The starting design is a helical minibinder of 71 residues that lays its first and third helices against a bacterial YdhG-like domain-containing protein. Every structure, gain, loss and tie described here is computed rather than measured.

Target sequence: MNNLTIKQDPRMEAKFQSYAEDIRANLLHLRSLIMEVAREEDSITSIEETLKWGEPSYLAKKGSTIRIDWKAKTPDQYAIYFKCTSKLVETFREVYGDIFQYENNRAILFKMGQKVPEKELKDCIHMALRYHELKHLPRLGIEK

Starting design: GDEEEEREEDRREKEYLRLRLARMQRRYGVTSPELLREARRVLDMIENHEDENPYDALADLEEEFEEHANQ

Folding the sequences together gives this model.
Amino acid sequence: MNNLTIKQDPRMEAKFQSYAEDIRANLLHLRSLIMEVAREEDSITSIEETLKWGEPSYLAKKGSTIRIDWKAKTPDQYAIYFKCTSKLVETFREVYGDIFQYENNRAILFKMGQKVPEKELKDCIHMALRYHELKHLPRLGIEK
Amino acid sequence: GDEEEEREEDRREKEYLRLRLARMQRRYGVTSPELLREARRVLDMIENHEDENPYDALADLEEEFEEHANQ
Repeated sequence: MNNLTIKQDPRMEAKFQSYAEDIRANLLHLRSLIMEVAREEDSITSIEETLKWGEPSYLAKKGSTIRIDWKAKTPDQYAIYFKCTSKLVETFREVYGDIFQYENNRAILFKMGQKVPEKELKDCIHMALRYHELKHLPRLGIEK
Repeated sequence: GDEEEEREEDRREKEYLRLRLARMQRRYGVTSPELLREARRVLDMIENHEDENPYDALADLEEEFEEHANQ
């Protein structure tokens, strides 16, 4: 593991506190997976945690922004979001298929309380955090 | 370099959102002054990156456009 620098926006604590407890637990689990990937990848030495459009957002130097959130309009699910103009979700759908549920070219969806496919999701997070290094490779460098 | 790639990705996302809004207006043929004002507000939100989520705003606006077109 590397020595990861986390640049945390001071608003993050209040944002996570604004979610109901069970929602917060699921989103903090997603956060923990993002941080695990960042710590495990030697080329990632810092990550920024901030709010973009009111959503917890994670930025690495060579990455595409990851966001996470829960929406009151769909209370039974939560999500991890990727830039829809990237090849990320398109590639995830090609590689992982029905392992995940997707929303357009923007998100992977999870049902509240669902057992998350952590290994596969960490692969997706890894591709996002290194996106600009990987974007020219077939399937973002994924080998089956 | 790296900050420039993030800015470019943000610019592309804003362009995508602007185009999505324009396609919605064409698809539903909205002429209501109230809905056109709402569309302008969402456009401003896309451009300025405030505390509101433009994806949520676009989804809500699309529901209103669809209801209007069915009147």

Residues belong to the binder unless marked as the target's. Much of the interface pairs acids with bases. D2 and E5 form salt bridges with target K62 and K135 respectively, and D10 and E13 with target K83. From helix 3, D56 reaches target K71, while D60 and E63 reach target K73. E13, L17, P54 and Y55 gather around target W53.

## Round 1: Y55H

Y55, in helix 3, rests against target W53, C84 and R106. After Y55H, the binder is predicted to hold the target about as tightly as before, so the starting design remains the baseline, the best design so far. Histidine keeps the same neighbours, suggesting that a smaller ring suffices.

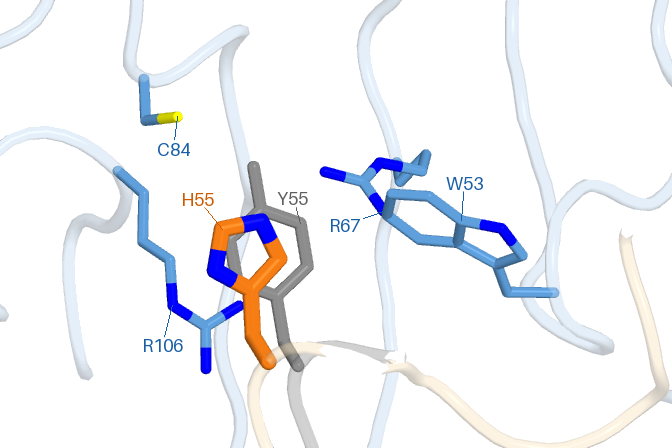
Y55H beside target W53, C84 and R106, with the old side chain gray, the new one orange and target residues blue. Each close-up shows one of several predicted models, with close polar atoms joined by dashes; the text counts only contacts that most of the models share.

## Round 2: E52I, Y55Q, D56Y

Loop residue E52 grazes target W53, and Y55 lies against target W53, C84 and R106. D56 pairs with target K71, close to the like charge of target E55. The computed outcome is strongly negative for binding, and the baseline stays. No reliable bound arrangement emerges. Losing a ring and a salt bridge together may be responsible, but the mutations cannot be separated.

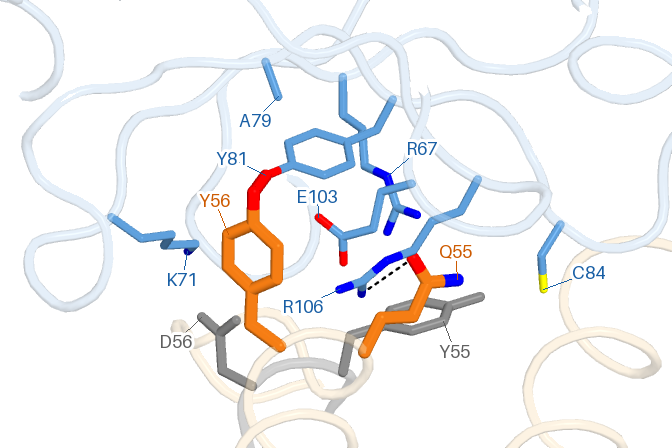
Y55Q and D56Y with target residues including K71, C84 and R106.

## Round 3: E9K

E9, in helix 1, hydrogen-bonds to target S64 and H132 and leans on target K83. Given E9K, expected binding is greatly diminished, and the mutation is dropped. The binder cannot be placed with confidence. The charge reversal probably sets lysine against an already positive surface while removing a hydrogen-bond acceptor.

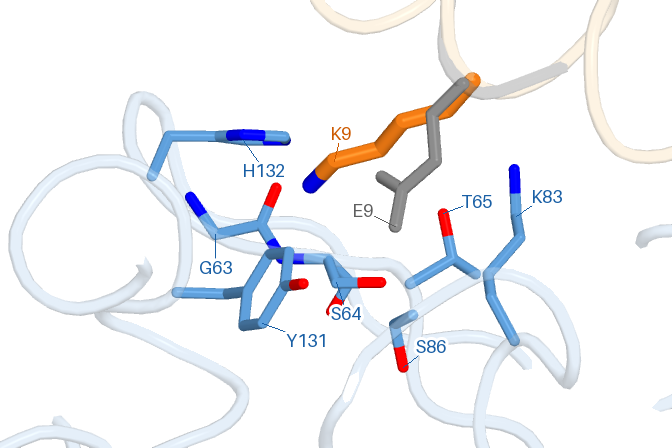
E9K laid onto the earlier design's pose, near target S64, K83 and H132.

## Round 4: E5A, E13W, D60W

All three acids form salt bridges: E5 with target K135, E13 with target R67 and K83, and D60 with target K73. Compared with the baseline, this variant shows a large loss of predicted affinity and is discarded. Its position on the target is uncertain. Lost charge pairs on both helices, or the bulk of two tryptophans, could explain the result.

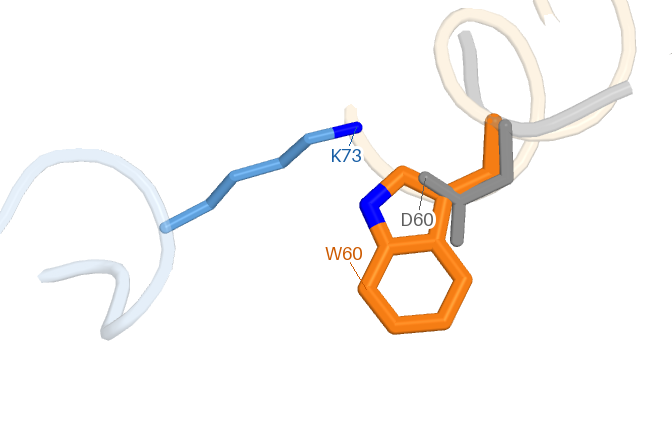
D60W laid onto the earlier design's pose, beside target K73.

## Round 5: D51M, P54F

Loop residue D51 brushes target W53 and G54, while P54 sits against target W53 at the start of helix 3. Versus the baseline, the pair is predicted to bind far worse and is not kept. There is no dependable complex to inspect. Phenylalanine may crowd the tryptophan, or the mutations may disturb the turn into the helix.

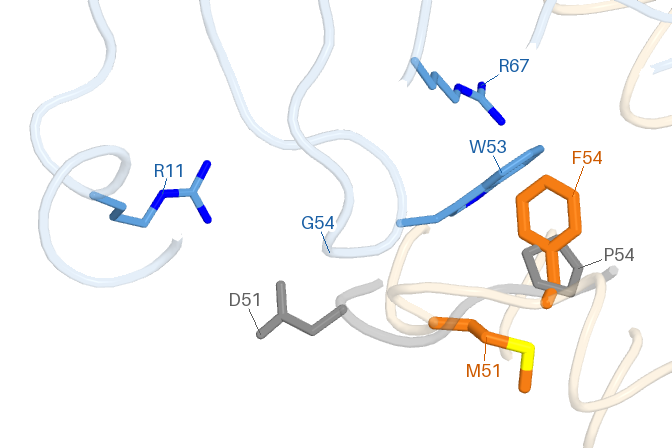
D51M and P54F laid onto the earlier design's pose, near target W53 and G54.

## Round 6: Y16W

Y16, in helix 1, lies over target loop residues C84 and T85. With Y16W, the target is expected to be held more tightly, and this becomes the baseline. Tryptophan meets the same residues, and its broader ring plausibly covers them better. Contacts also shift along the helix: E6 gains hydrogen bonds to target H132 and the target T65 backbone, while E9 loses those to target S64 and H132.

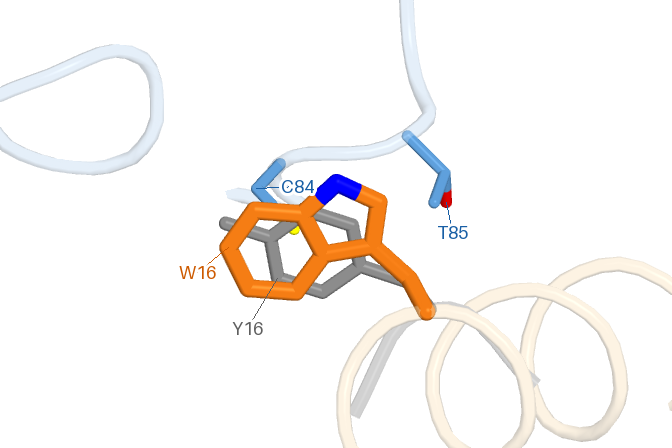
Y16W beside target C84 and T85.

## Round 7: E9T, E13Y

E9 now touches target K83 and hydrogen-bonds to target T85. E13 lies against target W53 and K83 and pairs with target R67. After both mutations, the modelled hold is far looser, so the glutamates stay. No trustworthy placement is found. Helix 1 likely needs negative charge facing this basic patch, though neither mutation is tested alone.

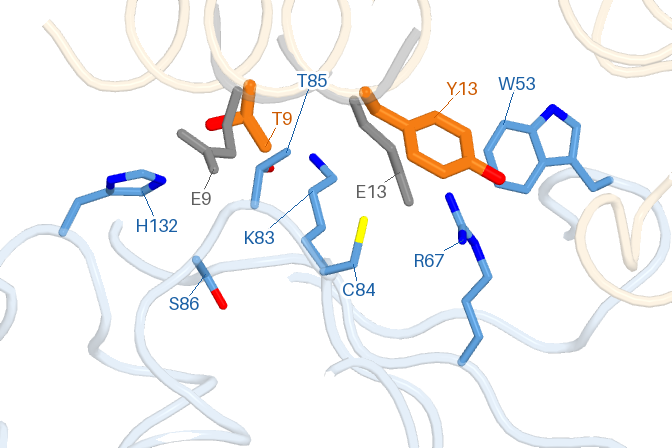
E9T and E13Y laid onto the earlier design's pose, near target W53, R67, K83 and T85.

## Round 8: E6F

E6, in helix 1, touches target L59 and S64, hydrogen-bonds to target T65 and H132, and pairs with target K83. The computed effect of E6F on binding is negative, and the baseline stands. Phenylalanine keeps only the contact with target L59. E9 regains its bonds to target S64 and H132 and loses the one to target T85, which apparently does not make up for the missing carboxylate.

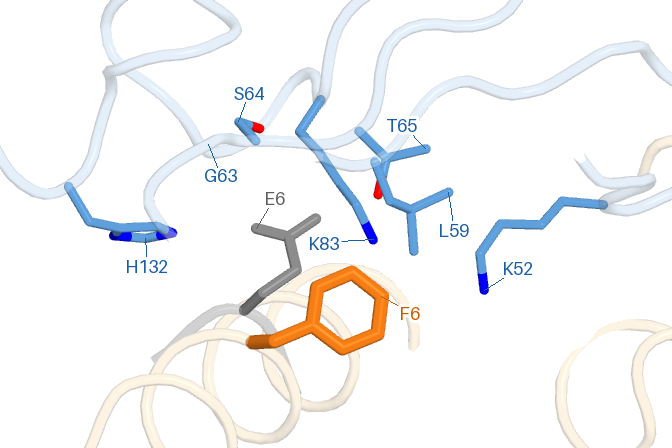
E6F among target L59, S64, T65, K83 and H132.

## Round 9: E50D

The backbone of loop residue E50 hydrogen-bonds to the backbone of target W53. Given E50D, expected binding is essentially unaltered, and E50 stays. The bond survives, probably because a main-chain contact depends little on side-chain length.

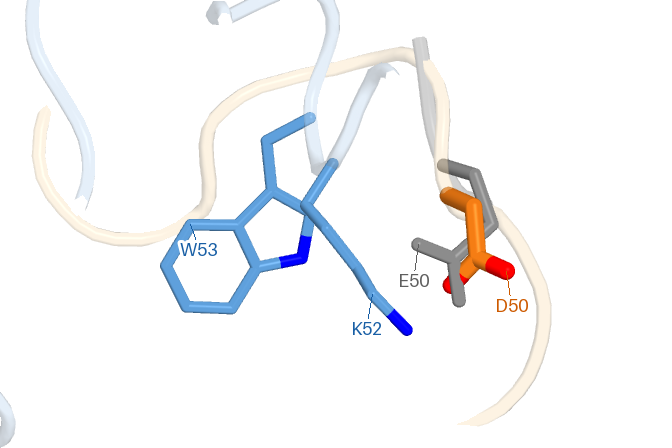
E50D beside target K52 and W53.

## Round 10: E5Y

E5, early in helix 1, rests on target H132 and forms a salt bridge with target K135. The binder carrying E5Y shows a gain in predicted affinity and becomes the baseline. Tyrosine gives up the salt bridge but stays against target H132, where a ring may pack better than a flexible acid. Nearby, E6 gains a salt bridge with target K52 and leaves the target T65 backbone, while E9 recovers its hydrogen bond to target S64.

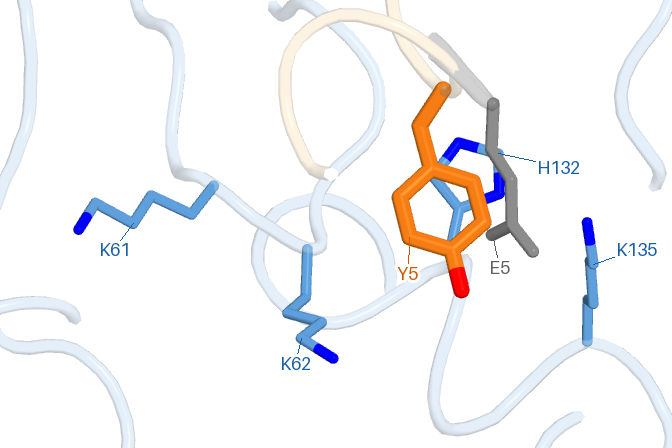
E5Y near target K62, H132 and K135.

## Round 11: L19A

L19, in helix 1, has no lasting contact with the target. Versus the baseline, L19A is predicted to bind about equally well and is not carried forward. Alanine makes no lasting contact either, so the position seems to contribute little to the interface.

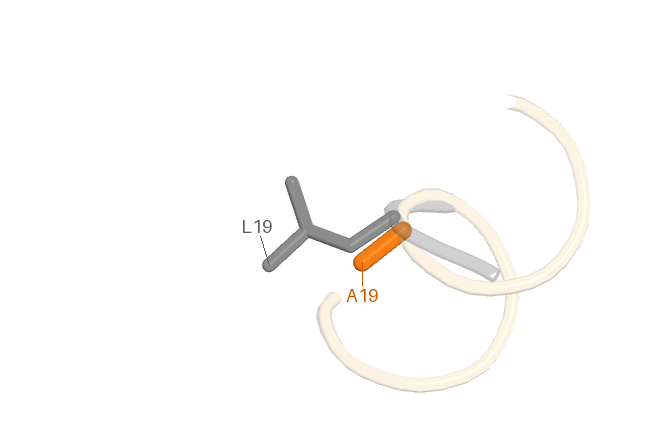
L19A, with no target residue close enough to be drawn.

## Round 12: E6A, E13Q, E50V

E6 pairs with target K52 and touches target L59. E13 pairs with target K83 and lies against target W53, whose backbone bonds to that of E50. With these mutations, the target is expected to be held far more weakly, so the baseline stays. The bound arrangement is unresolved. As in rounds 4 and 7, removing several acids, E13 among them, plausibly weakens attraction to the basic surface.

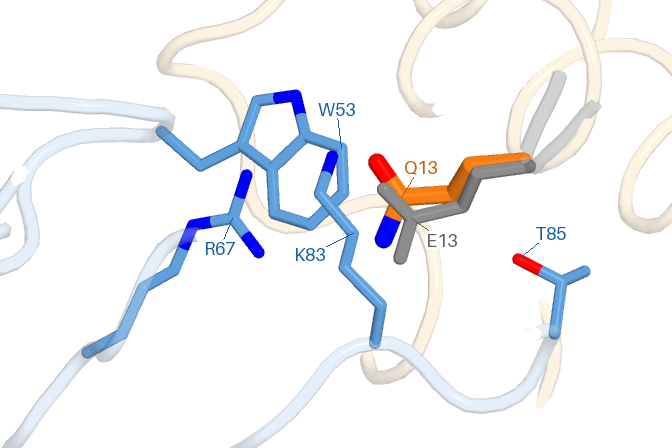
E13Q laid onto the earlier design's pose, near target W53, R67 and K83.

## Round 13: Y5R, H49Y

Y5 sits against target H132, and loop residue H49 only skims target W53. After both mutations, the binder is predicted to hold on much more loosely, and neither is kept. Y49 and L17 now lie against target W53. R5 still touches target H132, but brings positive charge close to target K62 and K135. Repulsion is a likely cause, although H49Y may contribute.

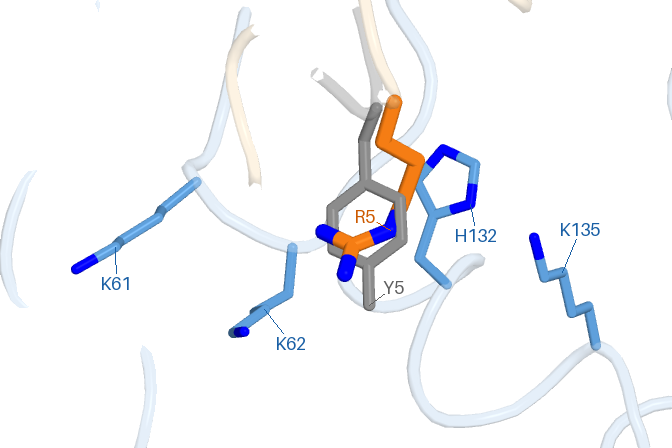
Y5R near target K62, H132 and K135.

## Round 14: E3T, Y55H

E3, in the opening loop, makes no persistent target contact, while Y55 still meets target W53, C84 and R106. The computed outcome is positive for binding, and both mutations enter the baseline. T3 lightly touches target K61. H55 keeps the tyrosine's neighbours and adds a hydrogen bond to target R106. That bond may help, but Y55H alone is neutral in round 1, so the gain could also reflect E3T or the changed background.

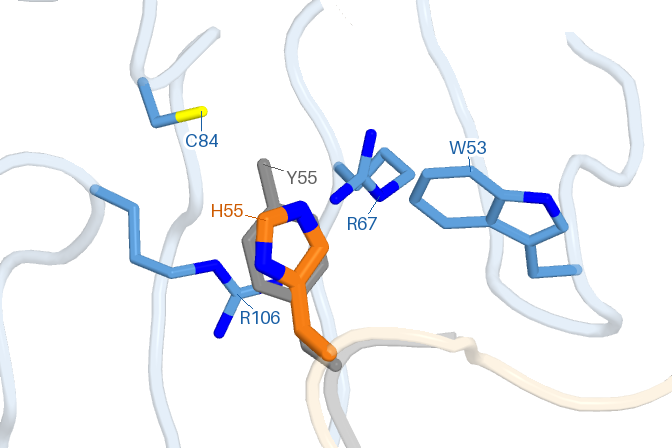
Y55H beside target W53, R67, C84 and R106.

## Round 15: E47N, A59D, F65M

E47 is in helix 2, A59 and F65 are in helix 3, and none consistently touches the target. Given these mutations, expected binding is improved, and all three join the baseline. N47 and M65 still make no regular contact, D59 lies near the like charge of target E103, and H55 loses its hydrogen bond to target R106. The contacts do not explain this gain.

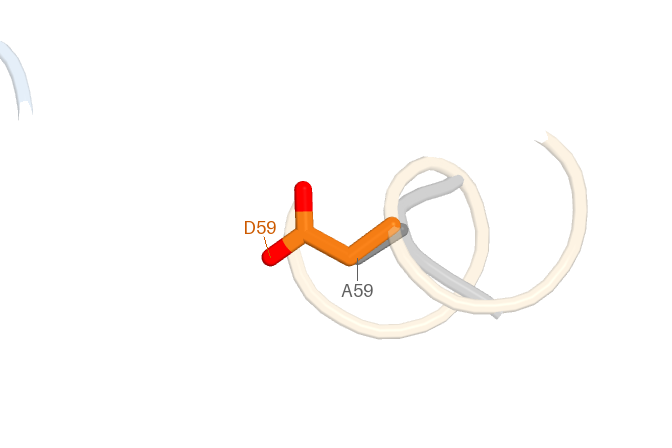
A59D, with no target residue close enough to be drawn.

## Round 16: Y5H, E50G

Y5 now rests against target K62 and H132, while E50 only grazes target W53. Compared with the baseline, this variant shows little change in predicted affinity and is not adopted. H5 keeps the contact with target H132 but not target K62, and G50 brushes target W53 and G54. Another ring seems able to serve at position 5, and the side chain at 50 appears dispensable.

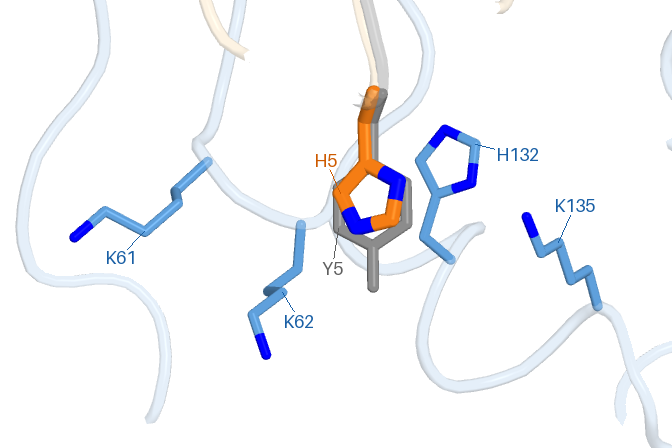
Y5H near target K62, H132 and K135.

## What the target asks of a binder

The best design is the one from round 15. It carries E3T, E5Y, Y16W, E47N, Y55H, A59D and F65M, and is predicted to bind far better than the start, with a confidently modelled interface.

Final design: GDTEYEREEDRREKEWLRLRLARMQRRYGVTSPELLREARRVLDMINNHEDENPHDALDDLEEEMEEHANQ

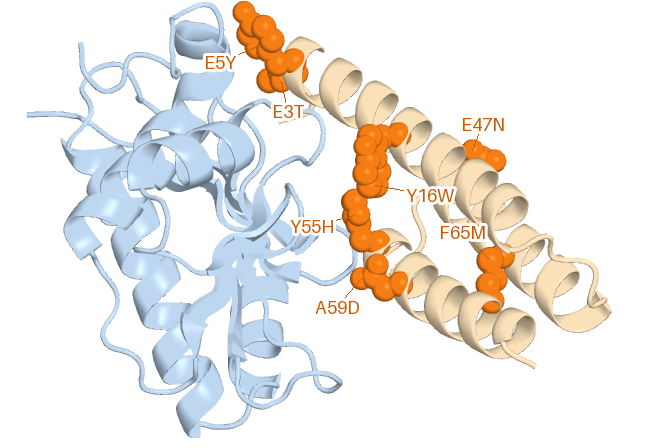
The whole final complex, with the target pale blue, the binder pale orange and side chains that differ from the start as orange spheres.

The predictions favor an acidic face on helix 1. E6, D10 and E13 pair with the patch formed by target K52 and K83, while E9 hydrogen-bonds to target S64 and H132. Single mutations support glutamate at 6 and 9, whereas the case for E13 rests on combined changes. On helix 3, D56 pairs with target K71 and R106, and D60 and E63 with target K73, though none is tested alone.

The predictions also favor rings at three sites: tryptophan at 16 over target C84 and T85, tyrosine or perhaps histidine at 5 against target H132, and histidine or tyrosine at 55 against target W53, C84 and R106. The neighbouring P54 is best left in place, while positions 19 and 50 appear to tolerate smaller side chains. The predictions argue against positive charge at 9 and probably at 5, against trading the polar contacts of E6 for a hydrophobic ring, and against removing several interface acids at once.